# Substitutions at the interface between an antibody Fv and a translation initiation factor

The target was a translation initiation factor from Planctomycetota, or possibly one domain of it: MSRLFAGTEWDQPPQCERCGLFEEECKCPPSTEKAAAKPLASPSSQTARVAVEKRKRGKLMTVVRGLSAAENDLPALLTQLKNCCGAGGTVKEEQIEIQGDHLERIRQMLADMGYRLK

The starting binder was an antibody Fv: VH: EVQLVQSGAEVKKPGESLKISCKGSGYIFTKDFLGWVRQMPGKGLEWMGDIVPSDGSPTYSEKFKVQVTISADKSISTAYLQWSSLKASDTAMYYCARLYHNPEILSLNGLDYWGQGTLVTVSS VL: DIVMTQTPLSLSVTPGQPASISCRSSQSLLNFNGNINLHWYLQKPGQSPQLLIYKVSNRASGVPDRFSGSGSGTDFTLKISRVEAEDVGVYYCSQYYMFIGTFGQGTKVEIK

Co-folded model of the target and the binder:
């Protein structure tokens, strides 16, 4: 029985994250990110932690921790999670914060993206 | 034994509101997701959306996003599908179904138990 | 939304003969975690749908081993090795990629 993370499952094709085309076919404008930035790490090599935290006036936030900005495009991930949950959010100090309690949906979406969960 | 029991058939007029229910038993209601599926007379199945009962987080098909509201009351193991203003084109059979969820391996294994369906008839 | 296309839309089978139903998705269903949330359902006449196969090839509880699923990427197949009278109904493939589900059009299976 092959494991989920067997070698062929870890060998992702090189595709542009903006347009979804293979990088050799991509025509997106050059990124304004710093040129010396390390390539993004595979989600399967990373562990995300997700928790619901109570804020002022009893408001709930779902917080994703454990994913560094050096290894992840946190603004792009935030956009995907906001769309999944139909909620607002922000990136703050390498943490993603989504308004409301979306614990299980966010955990499952991160798993579907290949992240390990704690 | 897992069961999903839906509220009874409805006959409504266009413009009326409606809230139908799906009560789960025989499993931990908050462990799994719960989906809603429409079947128009003589037609195939259409996924409408689903909900995570533990946190009340719904997801919708774009087609149904503004037409219905999916909600749950976990204290009574019940999910709901609601219209604020019915149209004749809402005439259909509506199924709820459990979307099996294994939280230890974070897996969703399809709609494994289905309710008996709620026939909604909207006629002018 | 991802379009699921089934072929054939109708199938008339002699009892005891095999049947095969194809399902094609408009884009790859492969999640980054290696899972493919491609499922098969049967709706027998007058009944609610029932799950047959989940995640491409796993039989749901109580489903006979004459049912099998296979495929990858965008092309998927349900096979019935020997069709029985109780297998009549409409078969649907479905996908659940990134929380947005869709069904195929359905394949009606009848006994000759």
């Amino acid at each position: 029985m092959s494991r989920l993370f067997a070698g062929t499952e870890w060998d992702q094709p090189p595709q542009c994250e903006r347009c979804g085309l293979f990088e050799e076919e991509c025509k997106c404008p050059p990124s304004t990110e710093k040129a010396a930035a390390k390539p993004l790490a595979s989600p399967s090599s990373q562990t995300a932690r997700v928790a619901v935290e109570k804020r002022k006036r009893g408001k709930l936030m779902t917080v994703v921790r454990g994913l560094s900005a050096a290894e992840n495009d946190l603004p792009a991930l935030l956009t995907q999670l906001k769309n999944c949950c139909g909620a607002g959010g922000t990136v703050k100090e390498e943490q993603i914060e989504i308004q409301g309690d979306h614990l299980e949906r966010i955990r499952q979406m991160l798993a579907d993206m290949g992240y390990r969960l704690k | 034994e897992v069961q999903l029991v839906q509220s009874g058939a409805e006959v409504k007029k266009p413009g009326e509101s409606l809230k139908i229910s799906c009560k789960g038993s025989g499993y931990i209601f908050t462990k799994d997701f719960l989906g809603w599926v429409r079947q128009m007379p003589g037609k195939g199945l259409e996924w409408m959306g689903d909900i995570v009962p533990s946190d009340g987080s719904p997801t919708y098909s774009e087609k149904f996003k503004v037409q219905v509201t999916i909600s749950a009351d976990k204290s009574i193991s019940t999910a709901y599908l609601q219209w604020s203003s019915l149209k004749a084109s809402d005439t259909a059979m509506y199924y709820c179904a459990r979307l099996y969820h294994n939280p230890e391996i974070l897996s969703l294994n399809g709609l494994d138990y289905w309710g008996q369906g709620t026939l909604v008839t909207v006629s002018s | 939304d991802i379009v699921m296309t089934q072929t054939p839309l109708s199938l008339s089978v002699t009892p005891g003969q095999p049947a095969s139903i194809s399902c094609r998705s408009s884009q790859s269903l492969l999640n980054f975690n290696g899972n493919i949330n491609l499922h098969w359902y049967l709706q027998k006449p007058g009944q609610s749908p029932q799950l047959l196969i989940y995640k491409v090839s796993n039989r749901a509880s109580g489903v006979p081993d004459r049912f099998s699923g296979s495929g990858s990427g965008t092309d998927f197949t349900l096979k019935i090795s020997r069709v029985e009278a109780e297998d009549v109904g409409v078969y649907y493939c479905s996908q659940y990629y990134m929380f947005i589900g869709t069904f195929g059009q359905g394949t009606k299976v009848e006994i000759k």

The site comprised helical target residues C84, C85, E104, R105, R107, Q108, M109 and A111 to M113, together with loop residues D101, H102, G114 and L117. All structures and effects on binding were computed, and are best read as plausible estimates rather than measurements. Numbering is sequential along each chain, and residues without a heavy-chain or light-chain label belong to the target. Each mutant was compared with the parent sequence, the best design up to that point.

## The surroundings of R105 and D112

The first mutant combined heavy-chain P58T + light-chain N31L. The proline, in CDR-H2, had grazed R105, while the asparagine, in CDR-L1, had rested against D112. The pair pushed predicted binding upward and was carried forward in the parent sequence. The threonine lay at the fringe of C84, C85 and R105, the leucine still met D112, and the backbone of heavy-chain S107 gained a hydrogen bond to Q108. The loops may have settled more favorably, but neither substitution could be credited alone.

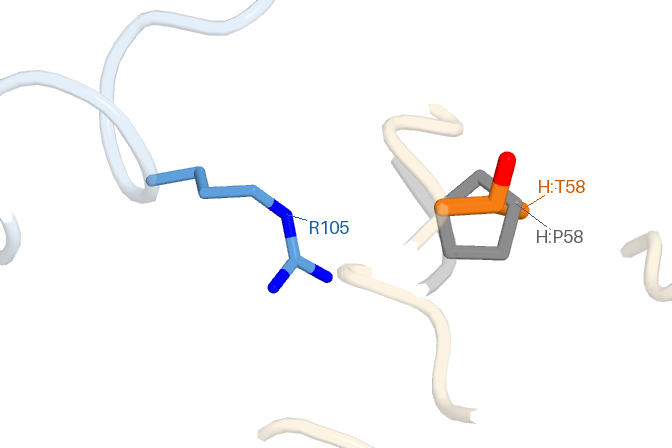
Heavy-chain P58T beside R105, with the old side chain in gray, the new one in orange and the target in blue. Here and below, any dashes link polar atoms that lie close in one sampled model; the text goes by what most predictions agree on, which may be fewer bonds.

Heavy-chain D50W replaced a CDR-H2 aspartate that formed a salt bridge with R105. The mutant was expected to bind far more weakly than the parent sequence. No reliable pose emerged, probably because tryptophan removed the charge complementing the arginine while adding considerable bulk.

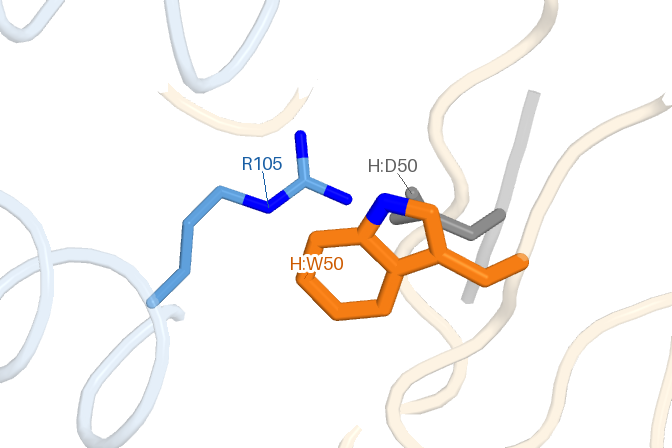
Heavy-chain D50W with target R105.

Heavy-chain F33E changed a CDR-H1 phenylalanine that only brushed R105. Modelled binding after this substitution was much weaker, and the antibody could not be placed with confidence. So slight a contact did not explain the loss. The ring may have supported neighboring loops, a role that glutamate would fill poorly despite the nearby positive charge.

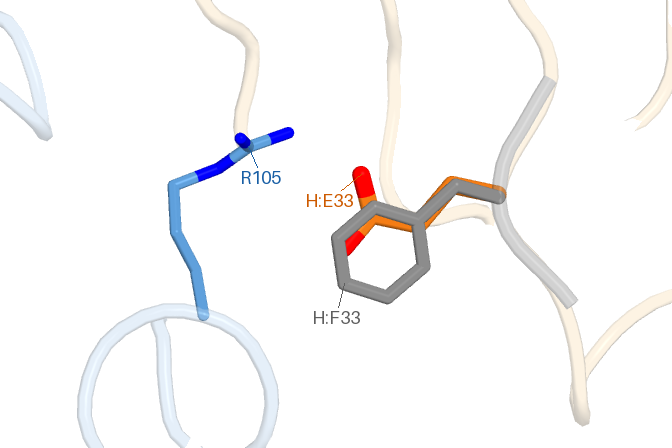
Heavy-chain F33E near target R105, with the mutant laid onto the parent pose.

Heavy-chain T58E introduced an acid where threonine had skirted C84, C85 and R105. When it was applied, predicted binding persisted essentially unchanged, and the threonine was kept. Glutamate made the same marginal contacts and no salt bridge, suggesting that the position was too peripheral for its charge to matter.

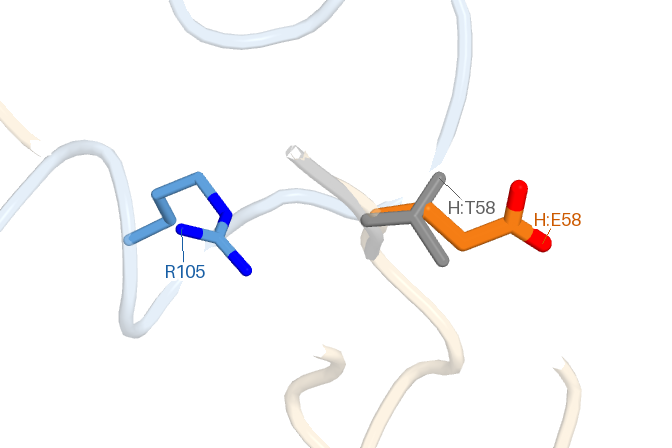
Heavy-chain T58E near target R105, with the parent laid onto the mutant pose.

The next mutant was heavy-chain S57T + light-chain F32S. The serine had hydrogen-bonded to H102 and R105, while the phenylalanine had leaned on M113 and shared a backbone hydrogen bond with D112. Computed affinity turned out about the same, and neither substitution was retained. The threonine contacted C85, H102 and R105 and bonded to H102 and the D101 backbone, but the hydrogen bonds from this position to R105 disappeared, as did one from heavy-chain D55 to the L103 backbone. The new light-chain serine preserved both of the phenylalanine's contacts. Gains and losses may have cancelled.

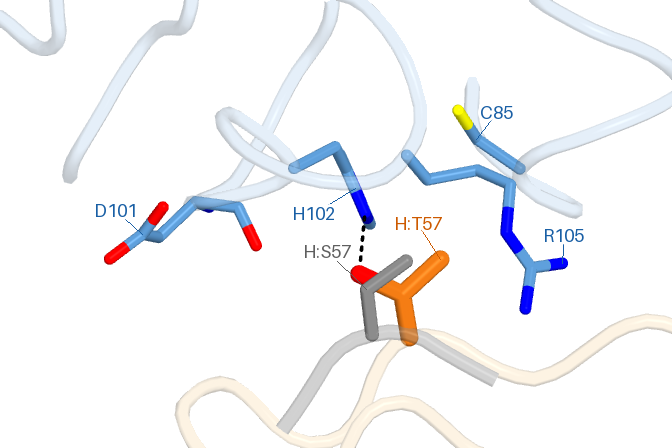
Heavy-chain S57T among target C85, D101, H102 and R105.

## CDR-L1 and the A111 edge

In heavy-chain I51L + light-chain N33F, the original isoleucine had scarcely reached R105, whereas the asparagine had lain against A111 and D112 and hydrogen-bonded to the A111 backbone. The combination seemed to diminish predicted affinity greatly. The leucine remained marginal, and the phenylalanine found no stable contact. Light-chain F32 picked up S44 and G114, while heavy-chain L106 lost R107 and heavy-chain S107 lost its bond to Q108, suggesting a disturbance that extended into CDR-H3.

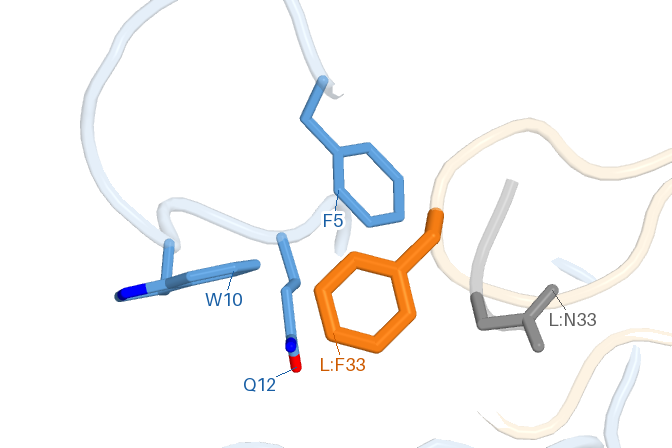
Light-chain N33F with target F5, W10 and Q12, the parent laid onto the mutant pose.

Light-chain N33F was then made alone, removing the same bond to A111. It moved predicted binding downward, though less than the pair had. The ring merely grazed G114, and light-chain F32 again met S44 and G114. Loss of the amide's hydrogen bond was the likely cause. Heavy-chain I51L had apparently deepened the loss in the double mutant, for reasons its own contacts did not reveal.

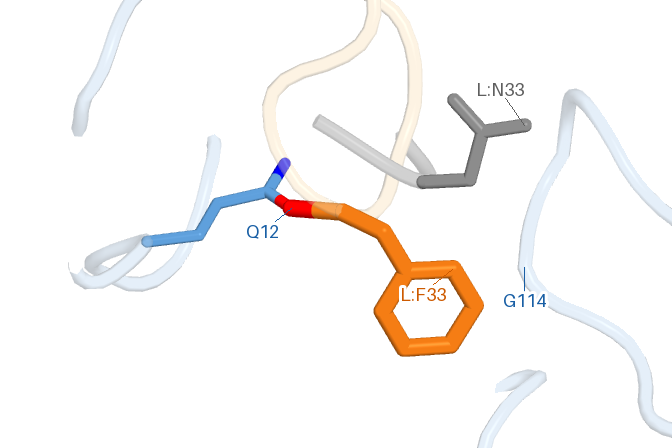
Light-chain N33F with target Q12 and G114, the parent laid onto the mutant pose.

## The heavy-chain loops along D101 to Q108

Heavy-chain T58W placed a large aromatic residue where threonine had lightly touched C84, C85 and R105. This mutant was expected to bind less tightly than the parent sequence. Tryptophan made only glancing contact with C84, G86 and R105, while heavy-chain F33 settled against R105. Since the flexible glutamate had been tolerated here, the rigid bulk of the indole was a plausible cause.

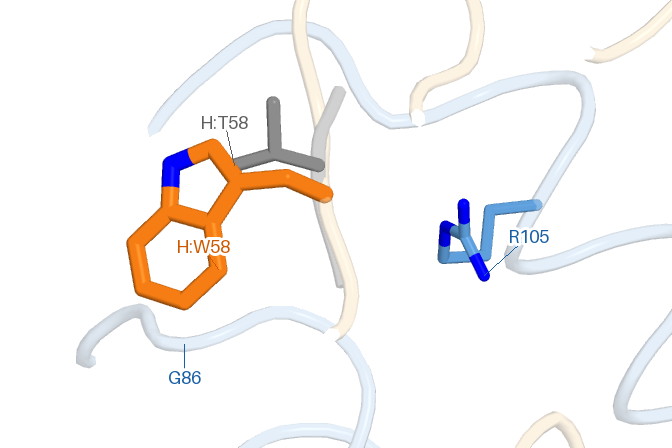
Heavy-chain T58W near target G86 and R105.

Heavy-chain D50Q+D55R altered two CDR-H2 aspartates. The first had formed the salt bridge with R105, and the second had sat against the like-charged D101 while bonding to the L103 backbone. Predicted binding afterwards was far weaker, with no dependable pose. The broken salt bridge would fit the result for heavy-chain D50W, although the long arginine might also have been hard to accommodate.

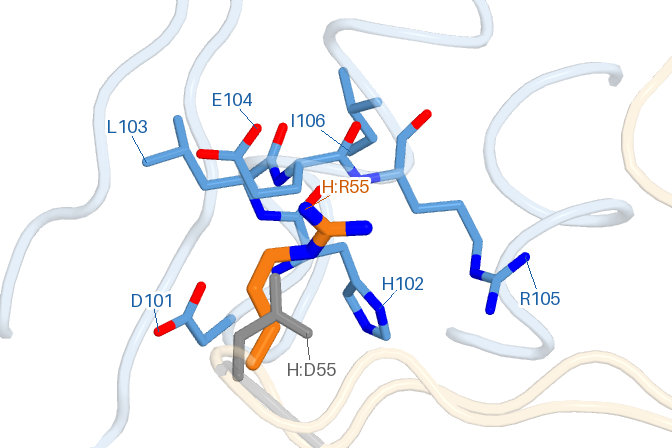
Heavy-chain D55R beside target D101 to I106, with the mutant laid onto the parent pose.

Heavy-chain H101M replaced a CDR-H3 histidine that, in the parent sequence, made only faint contact with E104 and Q108. When it was applied, modelled binding weakened sharply and the pose became uncertain. The contacts offered little explanation, though the polar ring may have helped to shape the loop.

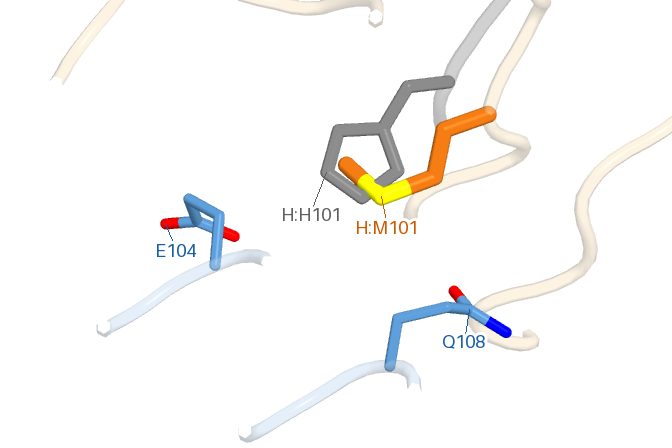
Heavy-chain H101M with target E104 and Q108.

Heavy-chain L106N, also in CDR-H3, changed a leucine that nestled among R107, Q108, A111 and L117 and bonded to Q108 through its backbone. Computed affinity turned out much lower, and no trustworthy complex was obtained. Asparagine is similar in size but polar, so it was probably a poor match for A111, L117 and the aliphatic stems of the other two side chains.

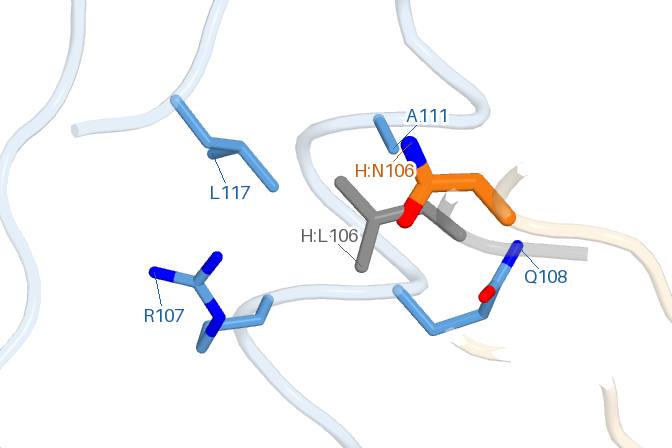
Heavy-chain L106N among target R107, Q108, A111 and L117.

Heavy-chain D55S replaced the aspartate that lay against D101 and bonded to the L103 backbone. It appeared to enhance predicted affinity greatly, and the mutant became the parent sequence. Serine stayed against D101 and hydrogen-bonded to its backbone instead. The gain most likely came from relieving repulsion between two carboxylates while keeping a small polar group beside the target loop.

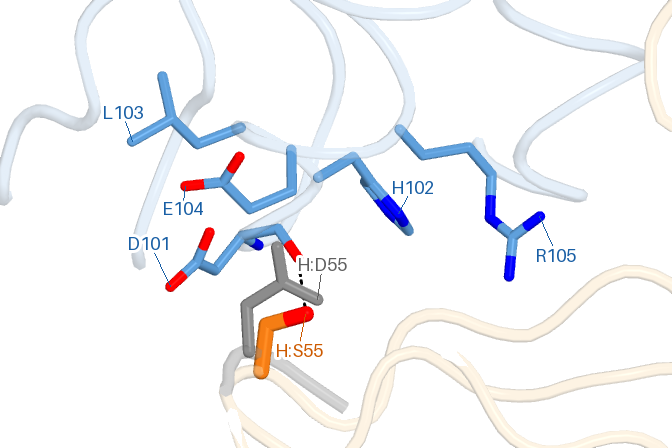
Heavy-chain D55S beside target D101, H102, L103, E104 and R105.

## The light-chain face from R105 to D112

Light-chain F99E changed a CDR-L3 phenylalanine that packed against C84, R105, Q108 and M109. It pushed modelled binding downward. Glutamate formed a salt bridge with R105, still touched Q108 and M109, and bonded to the M109 backbone. However, it lost C84 and approached the acidic D112, and the bond from heavy-chain S107 to Q108 disappeared. Repulsion and the cost of burying a charge in a partly nonpolar patch presumably outweighed the new bonds.

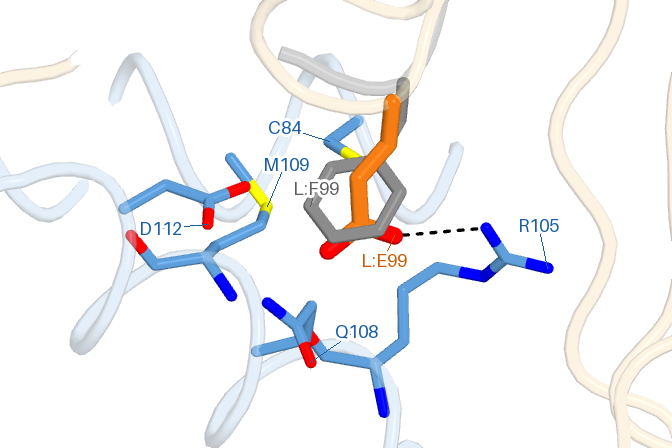
Light-chain F99E among target C84, R105, Q108, M109 and D112.

Light-chain L31R+N33L replaced the leucine resting on D112 and the asparagine bonded to A111. The mutant was expected to bind more weakly than the parent sequence. Arginine made a salt bridge with D112, but the new leucine had no lasting contact. Light-chain F32 again reached S44 and G114, light-chain M98 lost D112, and heavy-chain T59 exchanged its hydrogen bonds to C84 and R105 for simple packing against R105. The resemblance to light-chain N33F pointed to the missing asparagine, although the arginine's effect was not isolated.

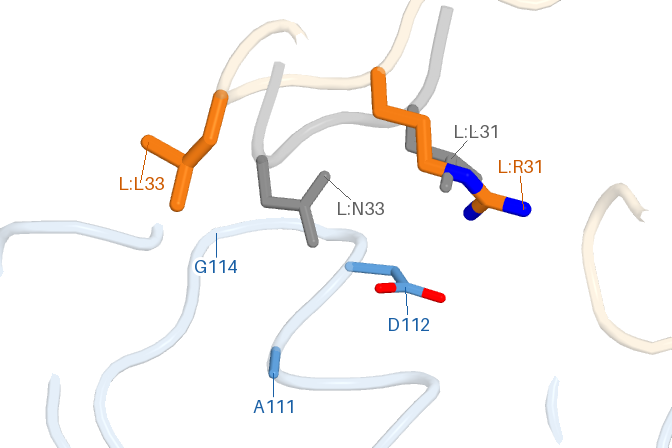
Light-chain L31R+N33L with target A111, D112 and G114, the parent laid onto the mutant pose.

Light-chain F99M exchanged the ring contacting C84, R105, Q108 and M109 for a thioether side chain. Predicted binding after this substitution was stronger, and it entered the parent sequence. Methionine kept the same partners, and heavy-chain D50 gained a backbone hydrogen bond to R105. That bond had also appeared with light-chain F99E, so the likelier explanation was a flexible, uncharged side chain fitting the patch more closely.

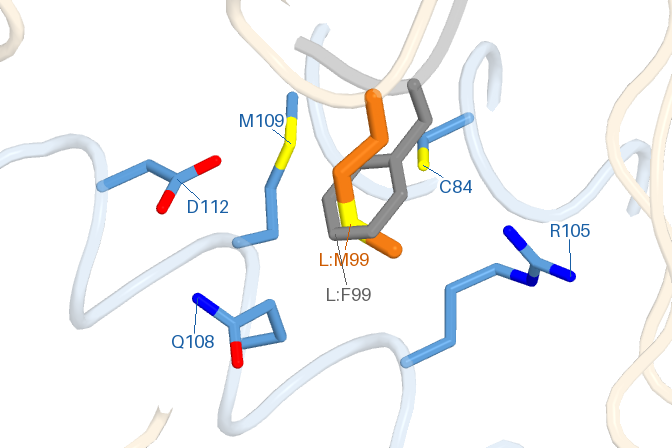
Light-chain F99M among target C84, R105, Q108, M109 and D112.

Heavy-chain F33E + light-chain Y96F altered two aromatic residues at the fringe of R105, the former also brushing E104. When the pair was applied, computed binding weakened greatly. The glutamate only grazed R105, the new phenylalanine held no steady contact, and heavy-chain H101 traded packing against E104 for a hydrogen bond to Q108. The earlier result for heavy-chain F33E suggested that it could account for the loss, leaving the effect of light-chain Y96F unresolved.

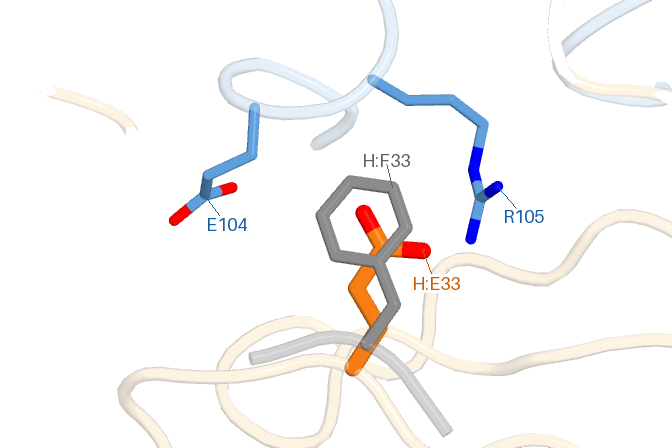
Heavy-chain F33E with target E104 and R105.

## The interface as a whole

The best design carried heavy-chain D55S+P58T and light-chain N31L+F99M. Its interface was modelled with confidence, and it was predicted to bind far better than the starting antibody.

Its sequence was: VH: EVQLVQSGAEVKKPGESLKISCKGSGYIFTKDFLGWVRQMPGKGLEWMGDIVPSSGSTTYSEKFKVQVTISADKSISTAYLQWSSLKASDTAMYYCARLYHNPEILSLNGLDYWGQGTLVTVSS VL: DIVMTQTPLSLSVTPGQPASISCRSSQSLLLFNGNINLHWYLQKPGQSPQLLIYKVSNRASGVPDRFSGSGSGTDFTLKISRVEAEDVGVYYCSQYYMMIGTFGQGTKVEIK

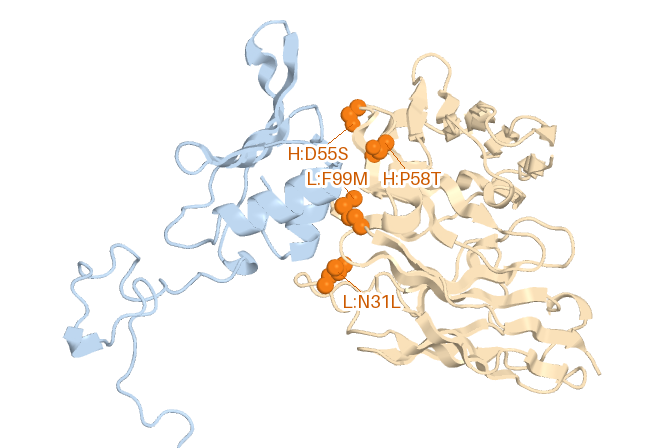
The whole final complex, with the target in pale blue, the binder in pale orange and the side chains that differ from the start as orange spheres.

The predictions favored a binder anchored by an aspartate at heavy-chain 50, paired with R105, and a hydrophobic leucine at heavy-chain 106, seated among R107, Q108, A111 and L117. Hydroxyl-bearing residues at heavy-chain 57 and 59 added hydrogen bonds around H102 and R105. The preferred side chains elsewhere were a small neutral one at heavy-chain 55 beside D101, a flexible nonpolar one at light-chain 99 against C84 and M109, and an asparagine at light-chain 33 for the A111 backbone. Heavy-chain T58 and light-chain L31 were supported only as a pair.

The predictions disfavored acids next to D101 or in the M109 patch, tryptophan at heavy-chain 58, and nonpolar replacements for light-chain N33. They also argued for keeping heavy-chain F33 and H101 despite their sparse contacts. New salt bridges to R105 or D112 did not raise predicted affinity in mutants that gave up existing packing or hydrogen bonds.